A binder at this site faces a mixed chemical problem. Aromatic and aliphatic side chains lie among acidic residues and polar backbone groups, so covering the greasy surfaces risks cutting polar atoms off from water without giving them new partners. The target is protease synthase and sporulation negative regulatory protein PAI 1, from Bacillota, and the binder is a nanobody.

Target sequence: MDIKIISSENRNQINEFIMSHWFSTDMVVRGEIVDMRLIDGFVMYDNEEIIGLVTYRVKASECEIMSLDSLMERQGIGTVLLNKVIEVARGENCSKVKIITTNDNINALGFYQQRGFDMVNLYHNALNDSRKLKPSIPLVGDFGIPLMHEIEFEMNLDK

Starting nanobody: EVQLVESGGGLVQPGGSLTLSCAASGSISKFNVMAWYRQAPGKKRELVAGINRDGETRYMDSVKGRFTISRDNAKNSVYLQMNSLRAEDTAVYYCTATRKNYRPLLSEEYWGQGTLVTVSS

Predicted structure:
């Protein structure tokens, strides 16, 4: 298993992975359309196949995790990739790492809180505004839960 | 846990057709992407075709115009119609399902056991 930074050498492969697994290259977060093909990150390989991908961006001394794909749950791939991003955030002197998810993403709620993230904001009905920018956002999410709200998690990096 | 079971493989002559089916043990409506992969002897596994929840499709270049993927959420099934088959299409074909939230902050991928397709005269 090998972890590489996203660079010009692997960008095309990663964009193809995103298209094959997401069928979309954008998302709306806090009222902003984000092109996932342009975001920094790390990719994990096993025998030249992508088995994990994390994307993030650093803005105004804050690091936001935009996506995390772990194709082999329970092997710690997600945790390893998350820790790489935290390492970047510390090296950039960020005050925090943040994650904005949706109310239906039950597995993410558990995963990030177990790893030092705290739930700090609920943006009630935020997806109503997001659908004005991207009407294809589904009305119903995981487990049959109405897809309605954004929830913000933060890890404070004060040192 | 979701189980995926492929069927419809077999022996076929060049130029022939097969329909592969993938039946899920539960609702497939939660899966953003359903796909077919294949692996020929001595080769790496490769994506053949994918279809998302909205019915958008993607195909590898060598199968465009010959293969058609489709998805029937009511029957919890995904199909691959394979036409104009060639010897190089010989492989084990795997059905996959990916559960991705709209915010892909953790995802899961499920694989079937595979069905063998052999194209020979």
């Amino acid at each position: 298993m090998d972890i590489k930074i996203i660079s010009s050498e692997n960008r095309n492969q990663i964009n193809e992975f995103i298209m094959s697994h997401w069928f979309s290259t954008d998302m709306v977060v806090r009222g902003e359309i984000v092109d996932m093909r342009l975001i920094d990150g790390f990719v994990m390989y096993d025998n030249e196949e992508i088995i994990g991908l994390v994307t993030y961006r650093v803005k105004a001394s804050e690091c936001e995790i935009m996506s995390l794909d772990s194709l082999m749950e329970r092997q710690g791939i997600g945790t390893v990739l998350l820790n790489k991003v935290i390492e970047v955030a510390r090296g950039e002197n960020c005050s925090k790492v943040k994650i904005i998810t949706t109310n239906d993403n039950i597995n993410a709620l558990g995963f990030y809180q177990q790893r030092g993230f705290d739930m700090v904001n609920l943006y009630h009905n935020a997806l109503n505004d997001s659908r004005k920018l991207k009407p294809s956002i589904p009305l119903v999410g995981d487990f049959g839960i109405p897809l309605m709200h954004e929830i913000e998690f933060e890890m404070n990096l004060d040192k | 846990e979701v189980q995926l079971v492929e069927s419809g493989g077999g022996l076929v002559q060049p130029g022939g057709s097969l329909t592969l089916s993938c039946a899920a043990s539960g609702s497939i409506s939660k899966f953003n992407v359903m796909a077919w992969y294949r692996q020929a002897p001595g080769k790496k596994r490769e994506l053949v075709a994918g279809i998302n929840r909205d019915g958008e499709t993607r195909y590898m270049d060598s199968v465009k115009g010959r293969f058609t993927i489709s998805r029937d959420n009511a029957k919890n099934s995904v199909y691959l119609q394979m036409n104009s088959l060639r010897a190089e299409d010989t492989a084990v074909y795997y059905c996959t399902a990916t559960r991705k939230n709209y915010r892909p902050l953790l995802s899961e991928e499920y694989w079937g056991q595979g069905t063998l397709v052999t194209v020979s005269s």

The structures and binding effects here are model predictions, and experiments might show something different. Residues are numbered sequentially along each chain, not by an antibody scheme. Each trial mutates the reference, meaning the best nanobody so far.

## Trial 1: A proline in CDR3

What does P104G do to the starting design?

Prediction: Binding is expected to stay about the same, so the reference stands. Glycine keeps the backbone hydrogen bond with target Leu68 but gives up proline's packing against target Trp22 and Met27. The ring seems dispensable.

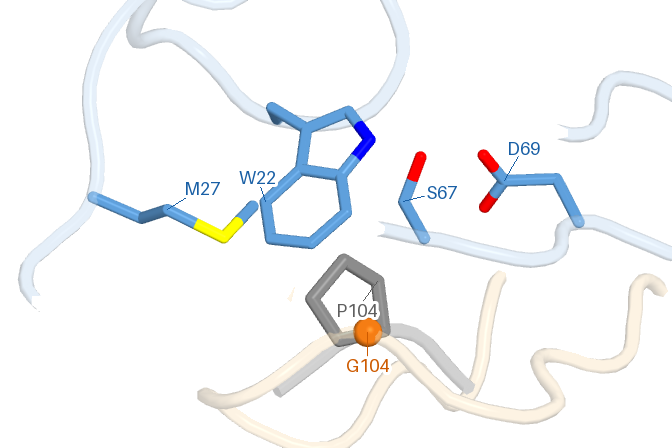
P104G near target Trp22, Met27 and Asp69, with the old side chain in gray, the new in orange and target residues in blue. Here and below, any dashes link polar atoms that lie close in one sampled model; some don't hold up in repeat predictions, and the text doesn't count them.

## Trial 2: Two charges

How does I51D/L106K, spanning CDR2 and CDR3, fare?

Prediction: It brings a large predicted loss and is dropped. Binder Leu106 lies against target Asn107 and Phe111, while binder Ile51 only grazes target Phe23. The mutant cannot be placed reliably on the target, so its contacts are unknown. Burying either new charge could be costly.

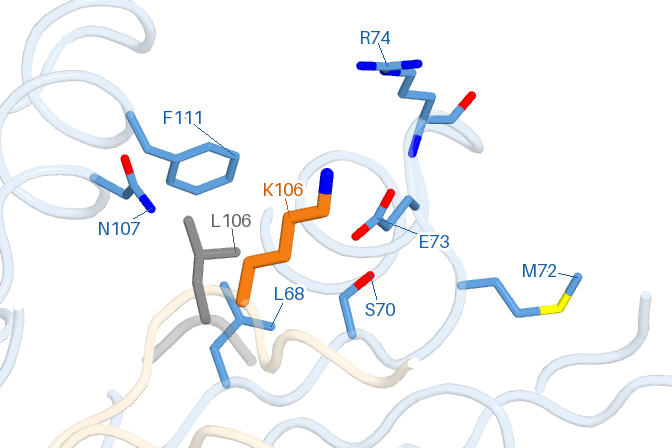
L106K, with target residues including Met72, Asn107 and Phe111.

## Trial 3: Isoleucine and methionine

Does R58I/L105M make a difference?

Prediction: Modelled binding is essentially unchanged, and neither mutation is kept. In CDR2, isoleucine retains arginine's contacts with target Met19 and Phe23 and adds Ser20. In CDR3, methionine still meets target Ile99, Thr101 and Tyr112, trading Ile65 for Met66 and Ser67 and losing a backbone hydrogen bond to Tyr112. This looks like an even exchange.

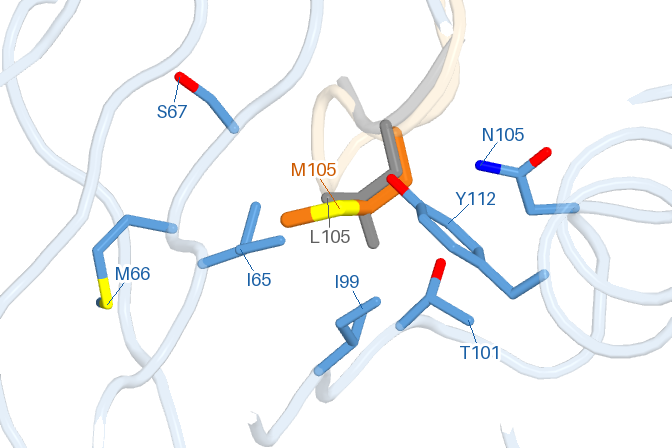
L105M among target Ile65, Met66, Ile99, Thr101 and Tyr112.

## Trial 4: Lysine to asparagine

What follows from K100N in CDR3?

Prediction: The mutation is expected to help and joins the reference. Lysine rests on target Trp22 and forms a salt bridge with target Asp69; asparagine instead hydrogen-bonds to the backbone of target His21. A short, neutral amide may cost less to immobilize and strip of water than a long, charged chain.

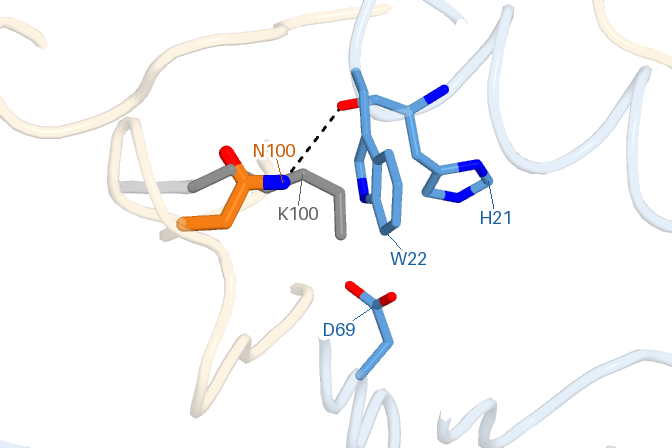
K100N beside target His21, Trp22 and Asp69.

## Trial 5: Glycine and phenylalanine

What happens when CDR3 takes P104G/S107F?

Prediction: Predicted binding is stronger, and both mutations are carried forward. Binder Ser107 hydrogen-bonds to target Asp69 and the Leu68 backbone. Phenylalanine spreads across target Phe17, His21, Ile51, Asp69, Ser70 and Leu71, and its backbone pairs with those of Ser70 and Met72. Binder Gly104 makes only glancing contact.

The nanobody also shifts, bringing its framework Tyr37 onto target Ser20 and breaking the salt bridge from its Arg99 to target Asp142. The new ring plausibly fills a partly hydrophobic hollow while glycine lets the loop adjust. P104G alone is neutral in trial 1, which points toward phenylalanine, though the two may cooperate.

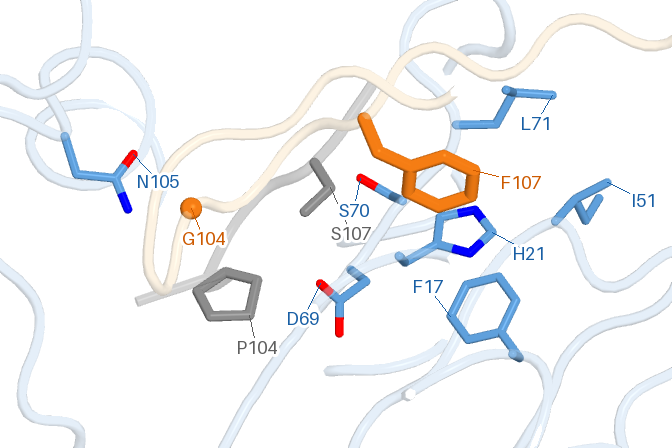
P104G/S107F, with target Phe17, His21, Ile51, Asp69 and Leu71.

## Trial 6: Asparagine to isoleucine

How does N100I compare with the reference?

Prediction: It is predicted to weaken binding, so asparagine stays. Isoleucine leans on target Trp22, but its side chain cannot hydrogen-bond to the backbone of target His21. Hydrocarbon contact apparently does not make up for that polar link.

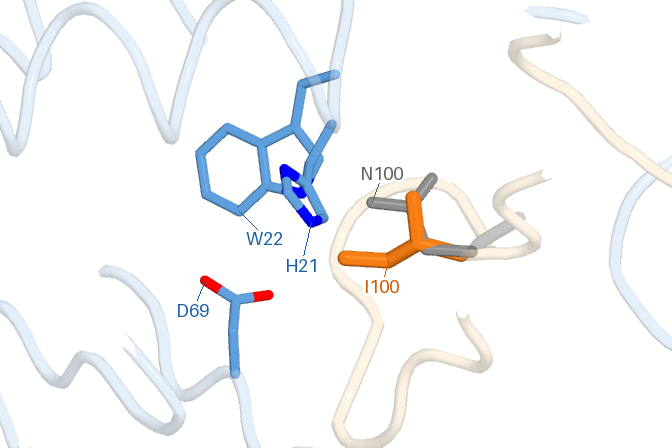
N100I next to target His21, Trp22 and Asp69.

## Trial 7: The end of CDR3

Does removing a hydroxyl through Y110F matter?

Prediction: No real change is expected, and tyrosine is retained. It only brushes target Glu73, and phenylalanine finds no consistent partner, suggesting that this position contributes little to the interface.

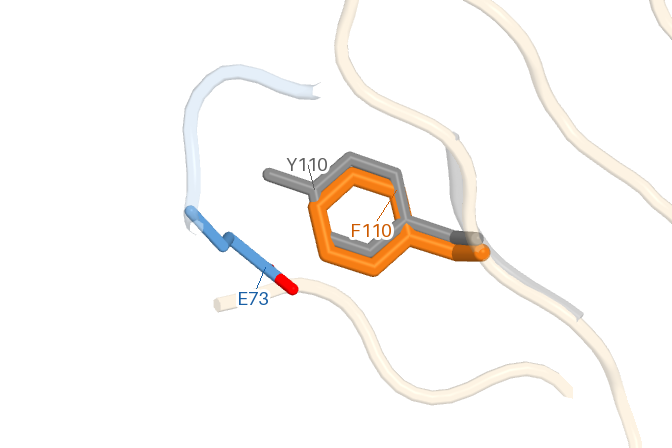
Y110F near target Glu73.

## Trial 8: Changes in two loops

What is the effect of N52S/T98I?

Prediction: Computed binding holds roughly level, leaving the reference as it is. In CDR2, serine touches target Phe23 as asparagine does, and in CDR3, isoleucine takes over threonine's contact with target His21. Neither gains a new partner.

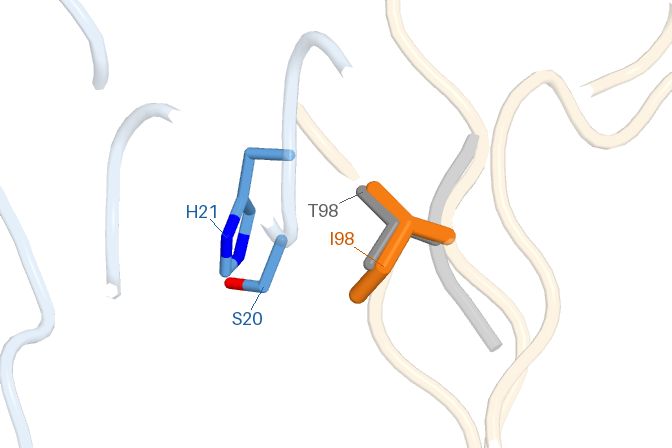
T98I beside target Ser20 and His21.

## Trial 9: A pair in CDR2

And what of N52S/D54I?

Prediction: This pair is expected to hurt and is set aside. Binder Ser52 still meets target Phe23. Binder Asp54 has no lasting target contact, and isoleucine merely skims target Ser136, so it may leave a greasy group in water. Trial 8 casts suspicion on D54I, but neither mutation is tested alone.

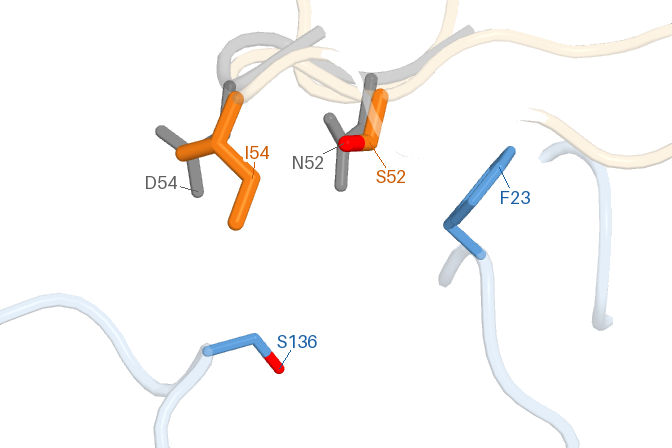
N52S/D54I, with target Phe23 and Ser136.

## Trial 10: Leucine to asparagine

How does CDR3 respond to L105N?

Prediction: The design is less likely to bind, by the model, and leucine stays. In the shifted pose, binder Leu105 nestles against target Leu68, Ala108 and Phe111. Asparagine makes more hydrogen bonds through its backbone but, of those three, packs only against Ala108. An amide seems a poor match for this hydrophobic patch.

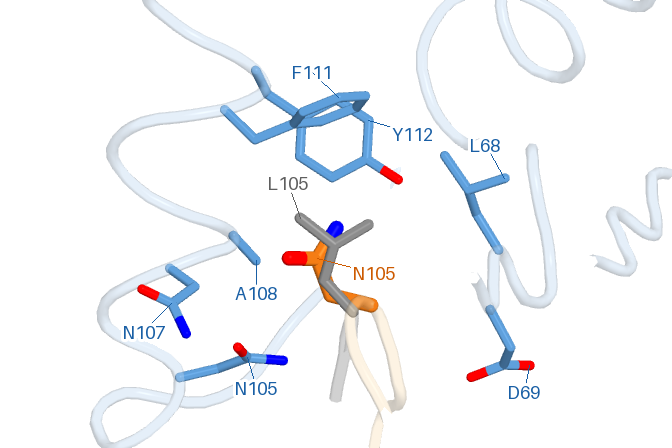
L105N among target Leu68, Asp69, Ala108 and Phe111.

## Trial 11: Tyrosine to phenylalanine

What does Y102F do in the middle of CDR3?

Prediction: The result is a predicted loss, so tyrosine remains. Both rings contact target Thr102, Ile137 and Leu147, with phenylalanine exchanging target Pro138 for Leu127. The hydroxyl may help position the ring, but it has no evident hydrogen bond in the reference, and the contacts do not settle the cause.

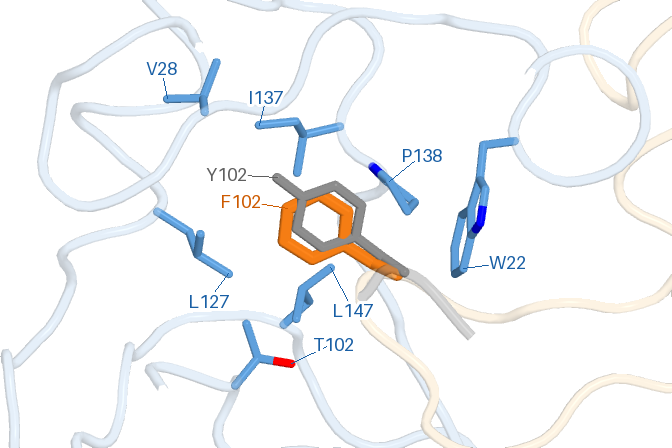
Y102F, with target Thr102, Leu127, Ile137, Pro138 and Leu147.

## Trial 12: Threonine to valine

What comes of T98V, which swaps a hydroxyl for a methyl?

Prediction: It gives a predicted gain and enters the reference. Both side chains sit against target His21, so the contacts alone do not explain it. Valine may offer a less polar surface of the same size. The larger isoleucine brings no gain in trial 8, although N52S accompanies it there.

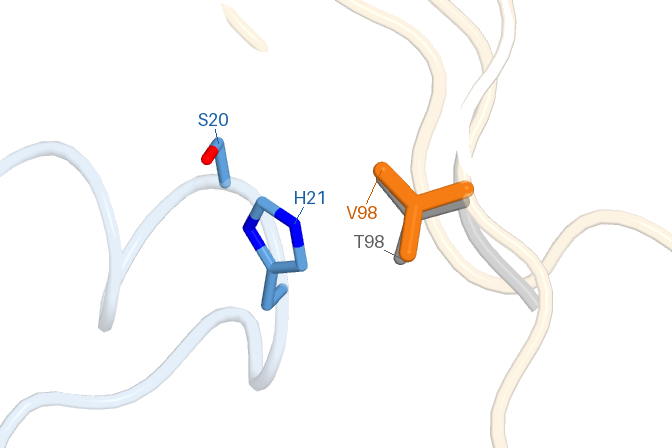
T98V next to target Ser20 and His21.

## Trial 13: Glutamate to valine

How does E56V play out in CDR2?

Prediction: Predicted binding is weaker, and glutamate is kept. Either residue contacts target Phe23, leaving no clear explanation. An aromatic neighbor evidently does not guarantee that a hydrophobic replacement will suit.

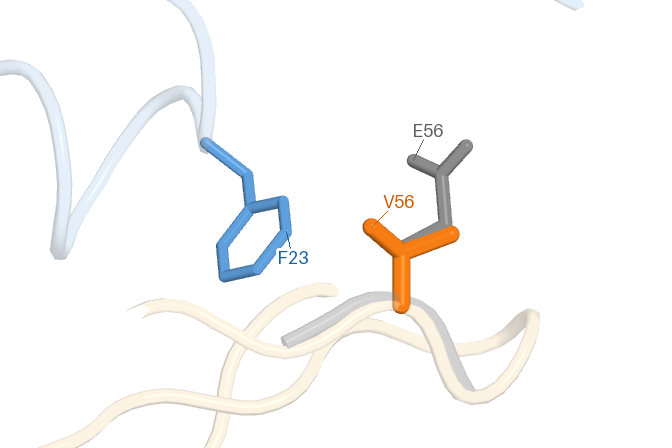
E56V beside target Phe23.

## Trial 14: Glutamate to tryptophan

What happens with E108W in CDR3?

Prediction: It is predicted to weaken binding greatly and is discarded. Tryptophan keeps glutamate's contact with target Met72 and adds Glu73, but the nanobody moves. Its Val33 and Tyr37 lose their packing against target Ser20, as does its Leu47 against target Glu16. Accommodating the bulky ring may disturb the fit along that helix.

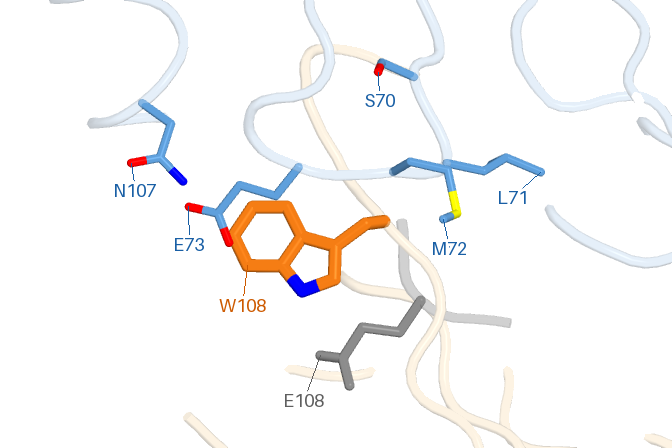
E108W near target Leu71, Met72 and Glu73.

## Trial 15: Leucine to glycine

What if L105G removes a side chain altogether?

Prediction: This is expected to hurt, and the reference is unchanged. Backbone hydrogen bonds form with target Leu68, Asp69 and Ser70, but leucine's packing against target Leu68, Ala108 and Phe111 disappears. Together with L105N, this suggests that the position needs nonpolar bulk.

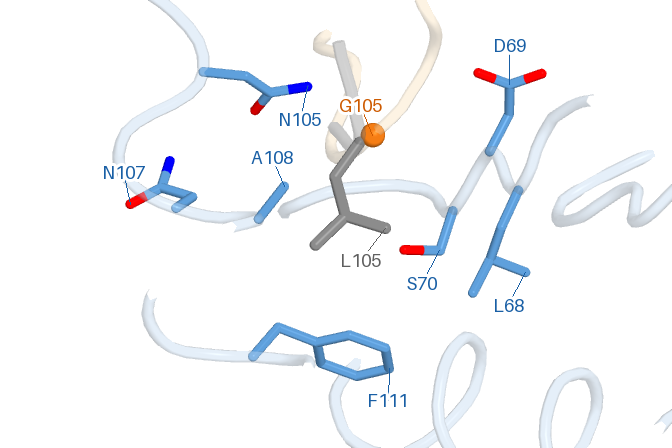
L105G, with target Leu68, Ser70, Ala108 and Phe111.

## Trial 16: Arginine to tyrosine

How does R103Y fare in CDR3?

Prediction: The model makes binding less likely, so arginine stays. It hydrogen-bonds to the backbones of target Val28 and Ile100 and forms a salt bridge with target Glu150. Tyrosine keeps the Val28 bond, hydrogen-bonds to Glu150 and adds packing, but loses the Ile100 bond and the charge pairing. A cation with several hydrogen-bond donors probably suits these acceptors better.

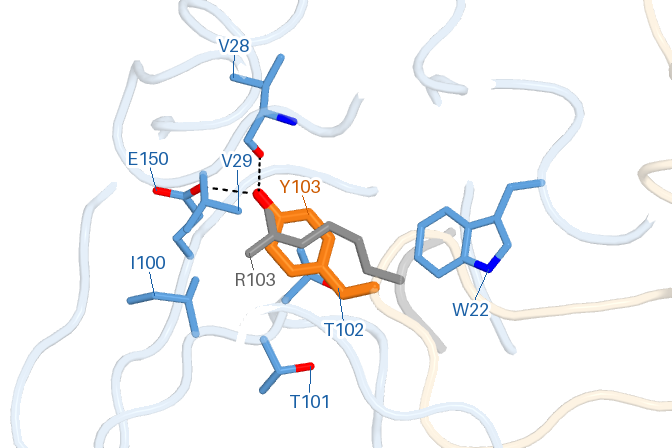
R103Y among target Val28, Ile100, Thr101, Thr102 and Glu150.

## Trial 17: Two aromatic replacements

Does N100Y/F107W alter the picture?

Prediction: Expected binding is much the same, and the pair is not adopted. Tryptophan keeps phenylalanine's contacts and adds target Gly52. Tyrosine lies against target Trp22 and hydrogen-bonds to its backbone in place of the bond to His21. Both roles seem preserved, though opposing effects could also cancel.

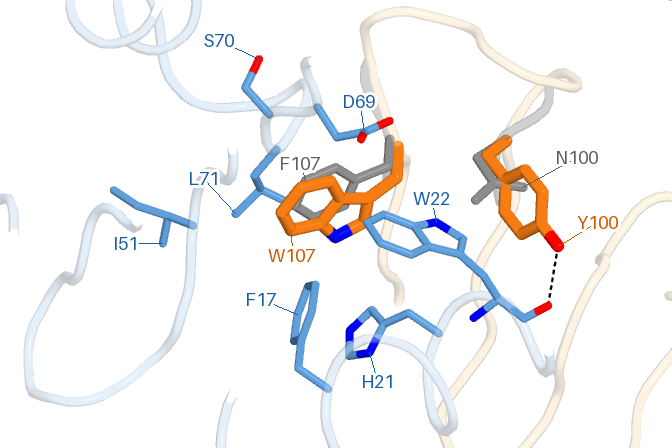
N100Y/F107W, with target Phe17, His21, Trp22, Ile51 and Leu71.

## Trial 18: Glycine to asparagine

What does adding a side chain through G104N do?

Prediction: A predicted loss follows, and glycine is retained. Both residues only graze target Leu68, Asp69 and Asn105, and asparagine also brushes target Asp142. These contacts explain little. Since proline and glycine are comparable in the starting pose, the cost may lie in an unpaired amide or in the shifted loop's shape.

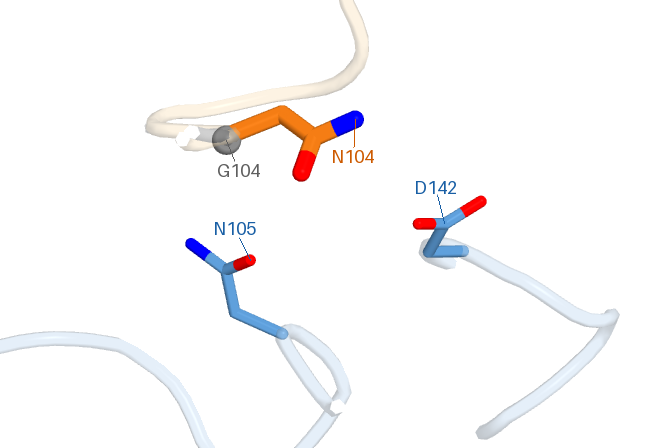
G104N near target Asn105 and Asp142.

## The resulting design

The best design overall carries T98V/K100N/P104G/S107F. Its predicted binding is far stronger than that of the start, with moderate confidence in the modelled interface.

Final nanobody: EVQLVESGGGLVQPGGSLTLSCAASGSISKFNVMAWYRQAPGKKRELVAGINRDGETRYMDSVKGRFTISRDNAKNSVYLQMNSLRAEDTAVYYCTAVRNNYRGLLFEEYWGQGTLVTVSS

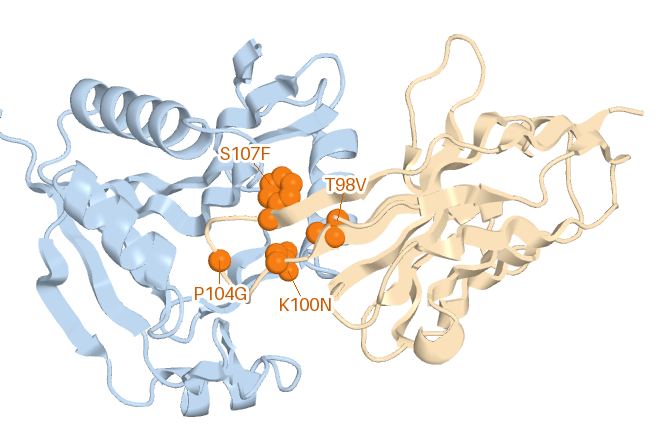
The whole final complex, with the target in pale blue, the binder in pale orange and side chains that differ from the start as orange spheres.

## What does this target want from a binder?

The predictions favor an interface carried by CDR3. They prefer an aromatic ring at binder position 107 against target Phe17, His21, Ile51 and Leu71, and a leucine-like chain at binder 105 against target Leu68, Ala108 and Phe111. Binder Arg103 supplies charge for target Glu150 and donors for nearby backbone, while binder 100 seems to need a side chain that can hydrogen-bond to the backbone around target His21 and Trp22. Valine at 98, tyrosine at 102 and glycine at 104 complete the favored loop. The other loops and the framework cover target Glu16, Met19, Ser20 and Phe23.

The predictions argue against shrinking binder position 105 to glycine or making it polar, and against isoleucine at 100, phenylalanine at 102, tyrosine at 103, asparagine at 104, E56V and N52S/D54I. The largest predicted losses come from tryptophan at 108 and from placing charges at 51 and 106 together. Extra contacts alone are a poor guide: the model appears to favor side chains whose size and polarity match their surroundings.